# Swapping side chains on a minibinder for a DUF427 protein

A loop tyrosine, surrounded by side chains from two binder helices and a tail, was the landmark of this site on a DUF427 domain-containing protein from Ferroplasma sp. All structures and binding outcomes here were computed, with no experimental measurements behind them.

Target sequence: MVHKIDYEKNGHHITVSPLKGRIKITLDGNTLAESTHALELKEDGYEKVYYIPLKDVKAEVIRSGTRTVCHYKGKASYYSMKLNDRIVKDAIWQYSDPSPEFTVLKDYVSFYTKNIDHVEISEE

Starting minibinder, 73 residues: NREELAREAYEMLREAMDEFAFLYEEYEEDPDEEIAEALEALRKLIFVLERMLLKLDPEKAVRVRREMGIPGH

This is the structural model for those sequences.
């Protein structure tokens, strides 16, 4: 398997690899994102995370003022989603100012799992 | 004991991550080589503490990341 990132420091391992096929993420019957260019991030001790190109997000999003910093991946920015008649605050994150080792993530976003009902992955 | 060690590692990790976030903001405002060195030292400390906590009590490791606003969990 070819990794875009294969990071290891002090025995802590993070990999980022292209996800083969199409991913579709839904909440309450709404398609939030759909892409054939997603990435899969695996980090030791944590559940895997899917990163999707920002341009492939279909949900209506609102840029948030929230910023946080990850000691591995760098500085993260957030988006809220407008879904039906409600705002889901800070449901989506983007490492908009990533650490040098994680620059591949810059134009990708991911969704908090509590804000998705279904992840469908199909080969194409 | 294992539970006590996990609780101690959790508290130390929270404090280290909190300090990292404060110094990171300070560094962005006023870049300083001594602050950069402190950030790297904290990063190394966080690596060790997080590995310990993941072995002792993975639920606490996930919890601290959530509490500190580190996305992905």
């Amino acid at each position: 398997m070819v990794h875009k990132i294969d990071y290891e420091k002090n025995g802590h391992h993070i990999t980022v690899s292209p996800l083969k096929g199409r991913i579709k993420i839904t909440l309450d019957g709404n398609t939030l994102a759909e892409s054939t260019h997603a990435l899969e991030l695996k980090e030791d001790g944590y559940e895997k995370v899917y990163y999707i190109p920002l341009k492939d997000v279909k949900a209506e999003v609102i840029r948030s003022g929230t910023r946080t910093v990850c000691h591995y991946k760098g500085k993260a920015s957030y988006y809220s989603m407008k879904l039906n008649d409600r705002i889901v605050k800070d449901a989506i994150w983007q490492y908009s100012d990533p650490s040098p080792e994680f620059t591949v993530l810059k134009d990708y976003v991911s969704f908090y799992t509590k804000n998705i009902d279904h992840v469908e992955i199909s080969e194409e | 004991n294992r539970e006590e060690l996990a609780r101690e590692a959790y508290e130390m990790l929270r404090e280290a991550m909190d300090e990292f976030a404060f110094l990171y903001e300070e560094y962005e405002e006023d870049p300083d080589e001594e602050i950069a060195e402190a950030l790297e030292a904290l990063r190394k400390l966080i690596f060790v503490l997080e590995r310990m906590l993941l072995k002792l009590d993975p639920e606490k490791a996930v919890r601290v990341r959530r509490e500190m606003g580190i996305p992905g969990h």

That tyrosine was target Tyr46. Binder helix 1 lay against a second loop carrying target Val69, His71 and Lys75, while helix 2 reached from target Lys9 to Tyr46. The tail after helix 3 rested on target Tyr78, Trp93 and Tyr95. Each mutant was built from the best binder so far, called the working design, and compared with it.

## Arg51 to Gln, Gly72 to Met

Arg51 in binder helix 2 hydrogen-bonded to the backbone of target Asn10, and Gly72 in the tail grazed target Val49, Trp93 and Tyr112. The mutant lost predicted affinity. No reliable pose emerged, but Gln may have been too short, or Met too bulky.

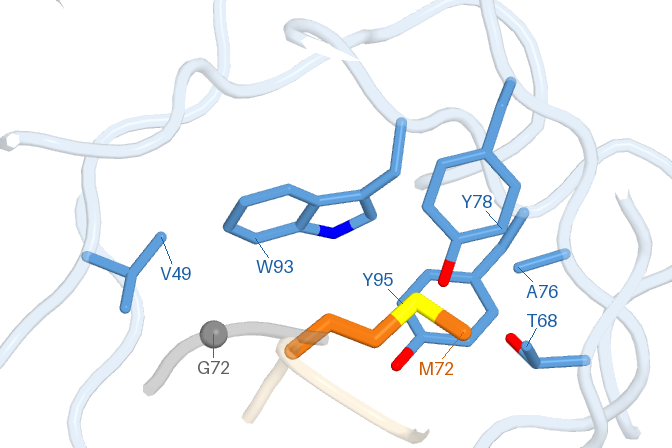
Gly72 to Met near target Val49, Tyr78 and Trp93, with the old side chain gray, the new one orange and target residues blue. These views use one predicted model apiece and draw its polar contacts as dashes; some don't hold up in repeat predictions, and the text doesn't count them.

## Glu28 to Ala, Glu50 to Arg

Glu28 in helix 1 formed a salt bridge with target Lys75, and Glu50 in helix 2 hydrogen-bonded to target Tyr46 and His71. The bottom line was far poorer predicted binding. The pose was uncertain, but Ala could not keep the bridge, and Arg may have repelled binder Arg65.

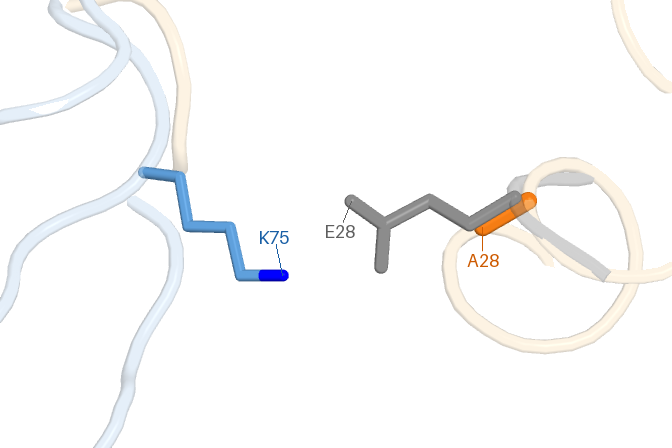
Glu28 to Ala beside target Lys75, laid onto the earlier design's pose.

## Arg51 to Trp, Leu54 to Val

Arg51 held the backbone of target Asn10, while Leu54, a turn along, lay against target Gly45 and Tyr46. In predicted binding, this was a step backward. Without a dependable structure, a lost hydrogen bond and Val's shorter reach were only plausible explanations.

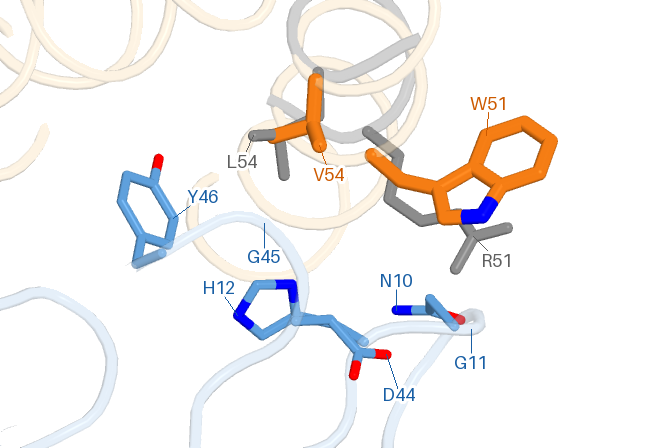
Arg51 to Trp and Leu54 to Val near target Asn10, Gly45 and Tyr46.

## Arg43 to Asp, Ile70 to Phe

Arg43 in helix 2 hydrogen-bonded to the backbone of target His71, and Ile70 in the tail touched target Cys70. Modelled binding was weaker than the working design's, with no settled pose. Asp could not replace Arg as a hydrogen-bond donor, and Phe may have crowded the tail.

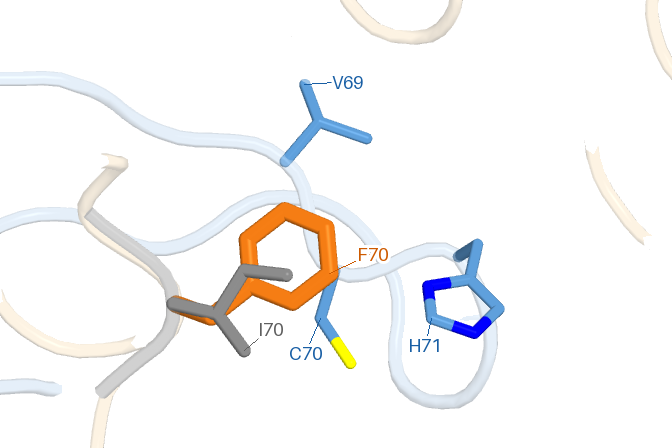
Ile70 to Phe beside target Val69, Cys70 and His71.

## Leu54 to Ile, Gly72 to Trp

Leu54 covered target Gly45 and Tyr46, while Gly72 brushed the patch around target Trp93. The computed binding outlook was negative. The mutant could not be placed reliably; perhaps Ile branched too near the backbone, or Trp lacked room.

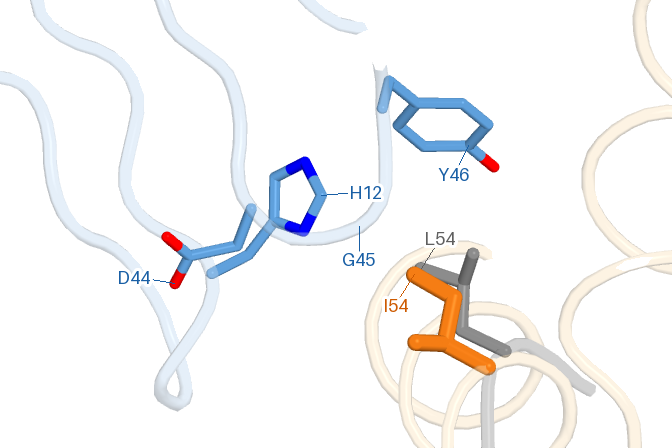
Leu54 to Ile beside target Gly45 and Tyr46.

## Tyr24 to His, Ala61 to Tyr

Tyr24 in helix 1 leaned on target Val69, and Ala61 in helix 3 just reached target Tyr46. Predicted affinity fell sharply, leaving the pose unresolved. The smaller His may have covered Val69 poorly, or the new Tyr crowded Tyr46.

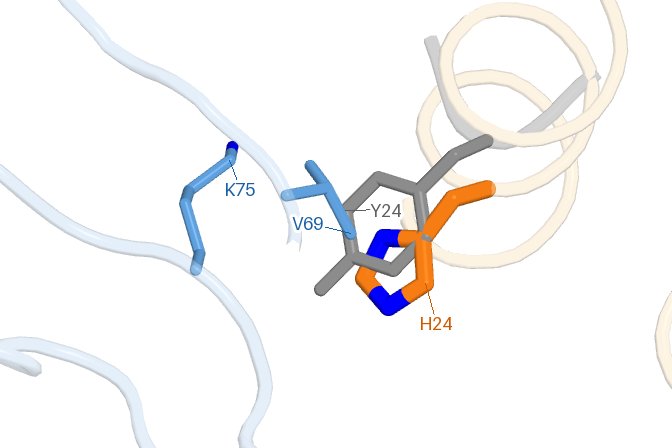
Tyr24 to His near target Val69 and Lys75.

## Gly69 to Ile, Ile70 to Val

In the tail, Gly69's backbone hydrogen-bonded to target Thr68 and Tyr78, and Ile70 touched target Cys70. Predicted binding was about the same, so neither swap was kept. Ile69 preserved the backbone bonds and took over Cys70, while Val70 met target Trp93 and Tyr95. Binder Pro71 traded target Tyr95 for Tyr112, and binder His73 left target Tyr46, so gains and losses may have cancelled.

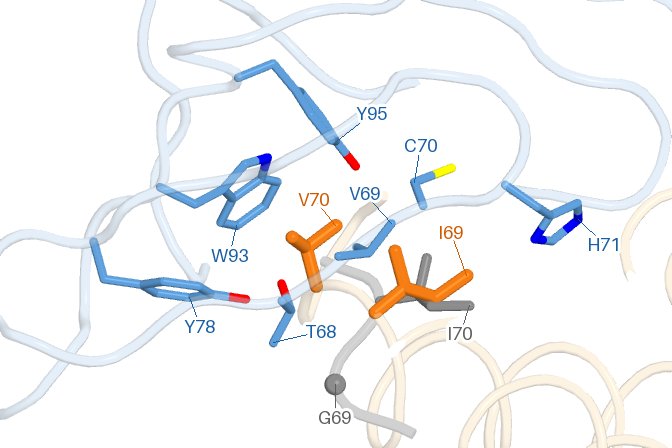
Gly69 to Ile and Ile70 to Val among target Thr68, Cys70, Tyr78, Trp93 and Tyr95.

## Glu40 to Ala, Ala61 to Val

Glu40 in helix 2 paired with target Lys9, and Ala61 skimmed target Tyr46. The mutant was a setback in modelled binding. No trustworthy pose showed whether the missing charge or the added bulk was responsible.

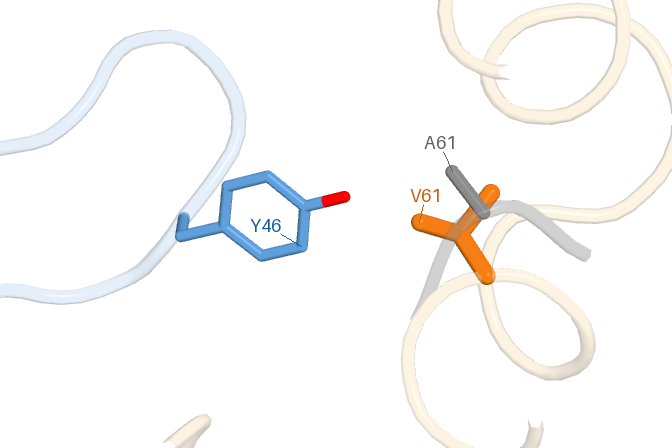
Ala61 to Val beside target Tyr46.

## Lys44 to Asp, His73 to Asn

Lys44 in helix 2 had no lasting target contact, while the terminal His73 rested on target Tyr46. Predicted binding was far stronger, and this mutant became the working design. Asp44 formed a salt bridge with target Lys9 and a hydrogen bond with target Asn10, whereas Asn73 only grazed the surface. Turning a positive charge negative beside Lys9 probably helped, although neither swap was tested alone.

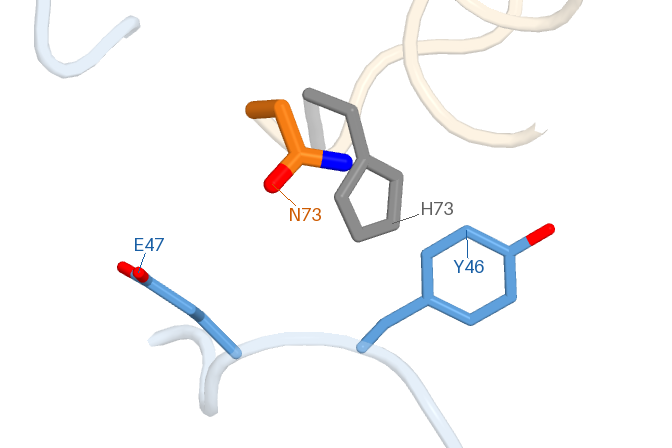
His73 to Asn near target Tyr46 and Glu47.

## Glu15 to Ala, Ala41 to Ser

Neither Glu15 in helix 1 nor Ala41 in helix 2 touched the target steadily. The computed outlook was neutral, and the working design stayed. Helix 2 gained contacts elsewhere, including with target Asn10, but both new residues remained off the interface, which probably explained the tie.

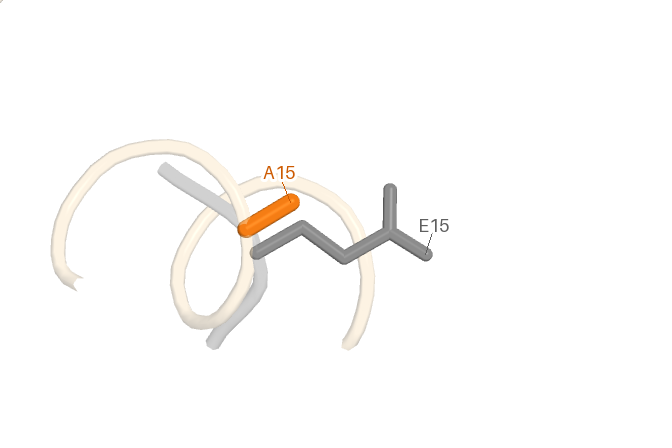
Glu15 to Ala, with no target residue close enough to draw.

## Glu28 to Trp, Gly72 to Ile

Glu28 bridged to target Lys75 near the like-charged target Asp97, and Gly72 lightly touched target Trp93 and its neighbors. The mutant suffered a large loss of predicted affinity. Trp28 lay against Asp97, Ile72 grazed target Glu43 and Tyr46, and binder Pro71 left target Tyr112. Any relief of repulsion was apparently outweighed by the lost bridge or the disturbed tail.

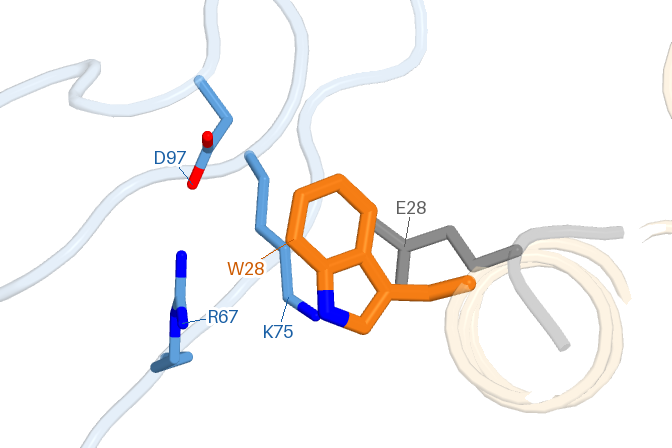
Glu28 to Trp near target Arg67, Lys75 and Asp97.

## Tyr24 to Arg, Arg65 to Lys

Tyr24 covered target Val69 and Lys75. Arg65 in helix 3 bridged to target Glu43 and both hydrogen-bonded to and lay against target Tyr46. The verdict was much poorer predicted binding. Arg24 kept Val69 and gained a bridge to target Asp97. Lys65 kept its bridge and packing but lost the hydrogen bond, as binder Glu50 lost its bond to target His71. Charge alone seemed unable to replace the original shapes.

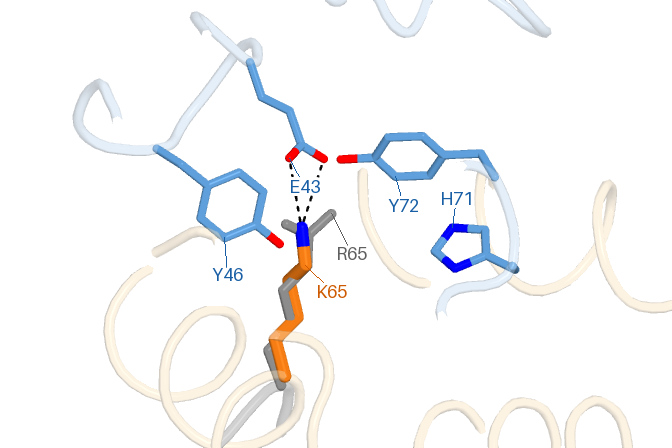
Arg65 to Lys near target Glu43 and Tyr46.

## Phe20 to Leu, Arg65 to Glu

Phe20 in helix 1 sat on target Val69 and His71, while Arg65 joined target Glu43 and Tyr46. Predicted binding took a large step backward, and no convincing pose formed. Glu65 probably repelled Glu43, and Leu may have covered less of the loop.

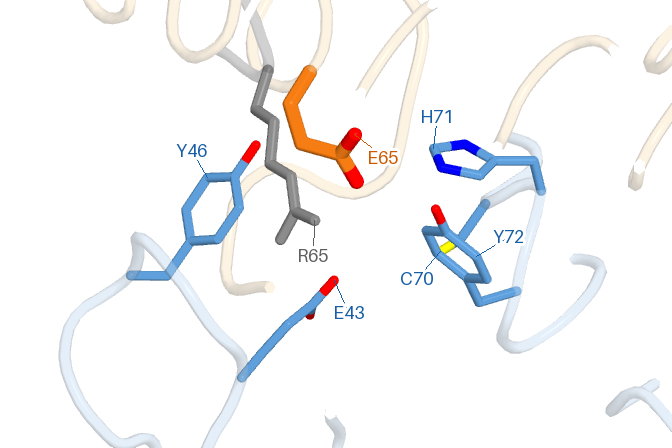
Arg65 to Glu near target Glu43, Tyr46 and His71.

## Met17 to Val, Glu25 to Asn

In helix 1, Met17 brushed target His71 and Glu25 formed a salt bridge with target Lys75. Computed binding was weaker than the working design's. Val17 still brushed His71, but Asn25 offered Lys75 only a hydrogen bond, and binder Glu40 lost its bridge to target Lys9. Weaker charge pairing was a likely cause.

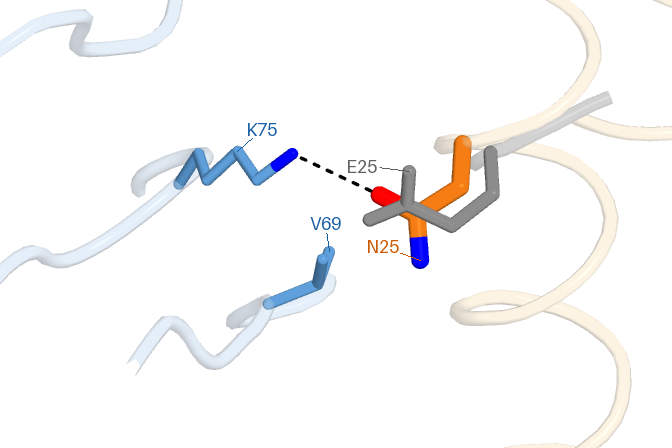
Glu25 to Asn near target Val69 and Lys75.

## Phe20 to Tyr, Gly69 to Asn

Phe20 touched target Val69 and His71, and Gly69's backbone held target Thr68 and Tyr78. The predicted outlook was negative. Tyr20 kept the ring's contacts, but Asn69 lost the bond to Tyr78. Binder Glu40 also lost its bridge to target Lys9, and binder Asp44 its bond to target Asn10, suggesting a wider shift in fit.

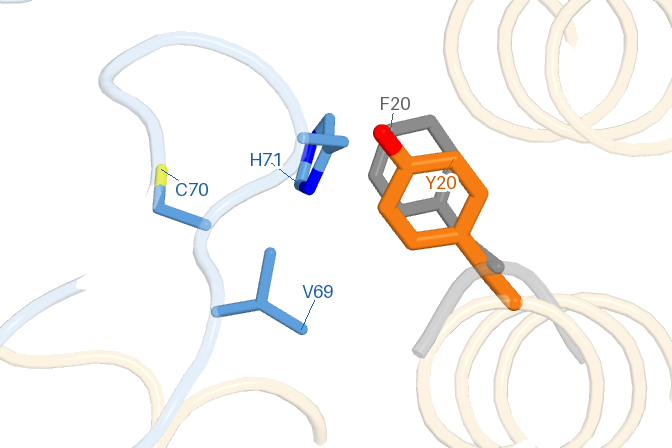
Phe20 to Tyr beside target Val69, Cys70 and His71.

## Glu11 to Arg, Phe47 to Ser

Glu11 in helix 1 had no steady partner on the target, whereas Phe47 in helix 2 touched target Tyr7, Lys9, His12, His71 and Tyr72. Predicted affinity rose greatly, and both swaps entered the working design. Ser47 hydrogen-bonded to target Asn10 and still touched Tyr72, which binder Arg43 now met too. Binder Glu50 settled against target Tyr46. A small polar residue may have seated the helix better, though Arg11, still without contacts, could have contributed through overall charge.

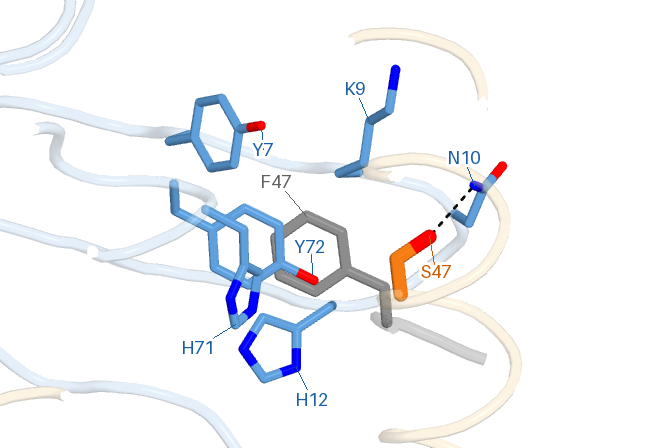
Phe47 to Ser among target Tyr7, Lys9, Asn10, His12, His71 and Tyr72.

## Glu50 to Asn, Arg65 to Ser

Glu50 and Arg65 both hydrogen-bonded to and pressed against target Tyr46, and Arg65 also bridged to target Glu43. The result was far poorer predicted binding. Asn50 and Ser65 kept the hydrogen bonds but lost the packing and the bridge, suggesting that hydrogen bonds alone were insufficient here.

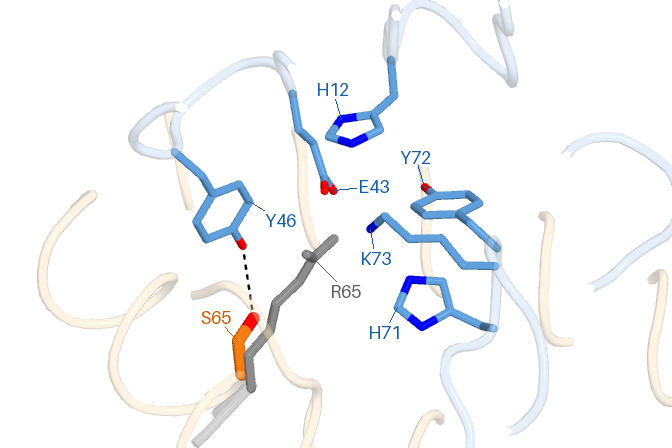
Arg65 to Ser near target Glu43, Tyr46 and Lys73.

## What this target wants from a binder

The best design carried Glu11 to Arg, Lys44 to Asp, Phe47 to Ser and His73 to Asn. It was predicted to bind far better than the start, with a confidently modelled interface.

Final sequence: NREELAREAYRMLREAMDEFAFLYEEYEEDPDEEIAEALEALRDLISVLERMLLKLDPEKAVRVRREMGIPGN

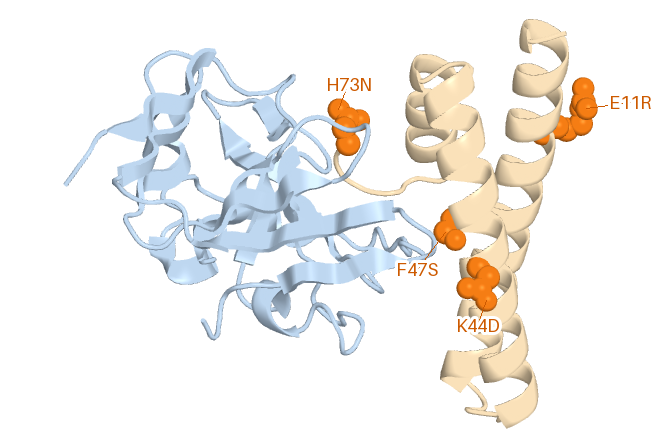
The final complex, with the target pale blue, the binder pale orange and side chains that differ from the start as orange spheres.

Because swaps came in pairs, lessons about single positions remained inferences. Around target Tyr46, the predictions favored long polar side chains at binder Glu50 and Arg65, the latter reaching target Glu43, with hydrophobic support from binder Leu54 and Val62. Near target Lys9 and Asn10, they favored the binder's acidic Glu40 and Asp44 and small polar Ser47, with Arg43 and Arg51 bonding to the target backbone.

On binder helix 1, they favored aromatic Phe20 and Tyr24 over target Val69, and acidic Glu25 and Glu28 toward target Lys75. The binder's tail contributed backbone bonds at Gly69 and nonpolar packing through Ile70 and Pro71. The predictions argued against removing acids that faced target lysines, replacing binder Arg65, or adding bulk at binder Ala61 and Gly72.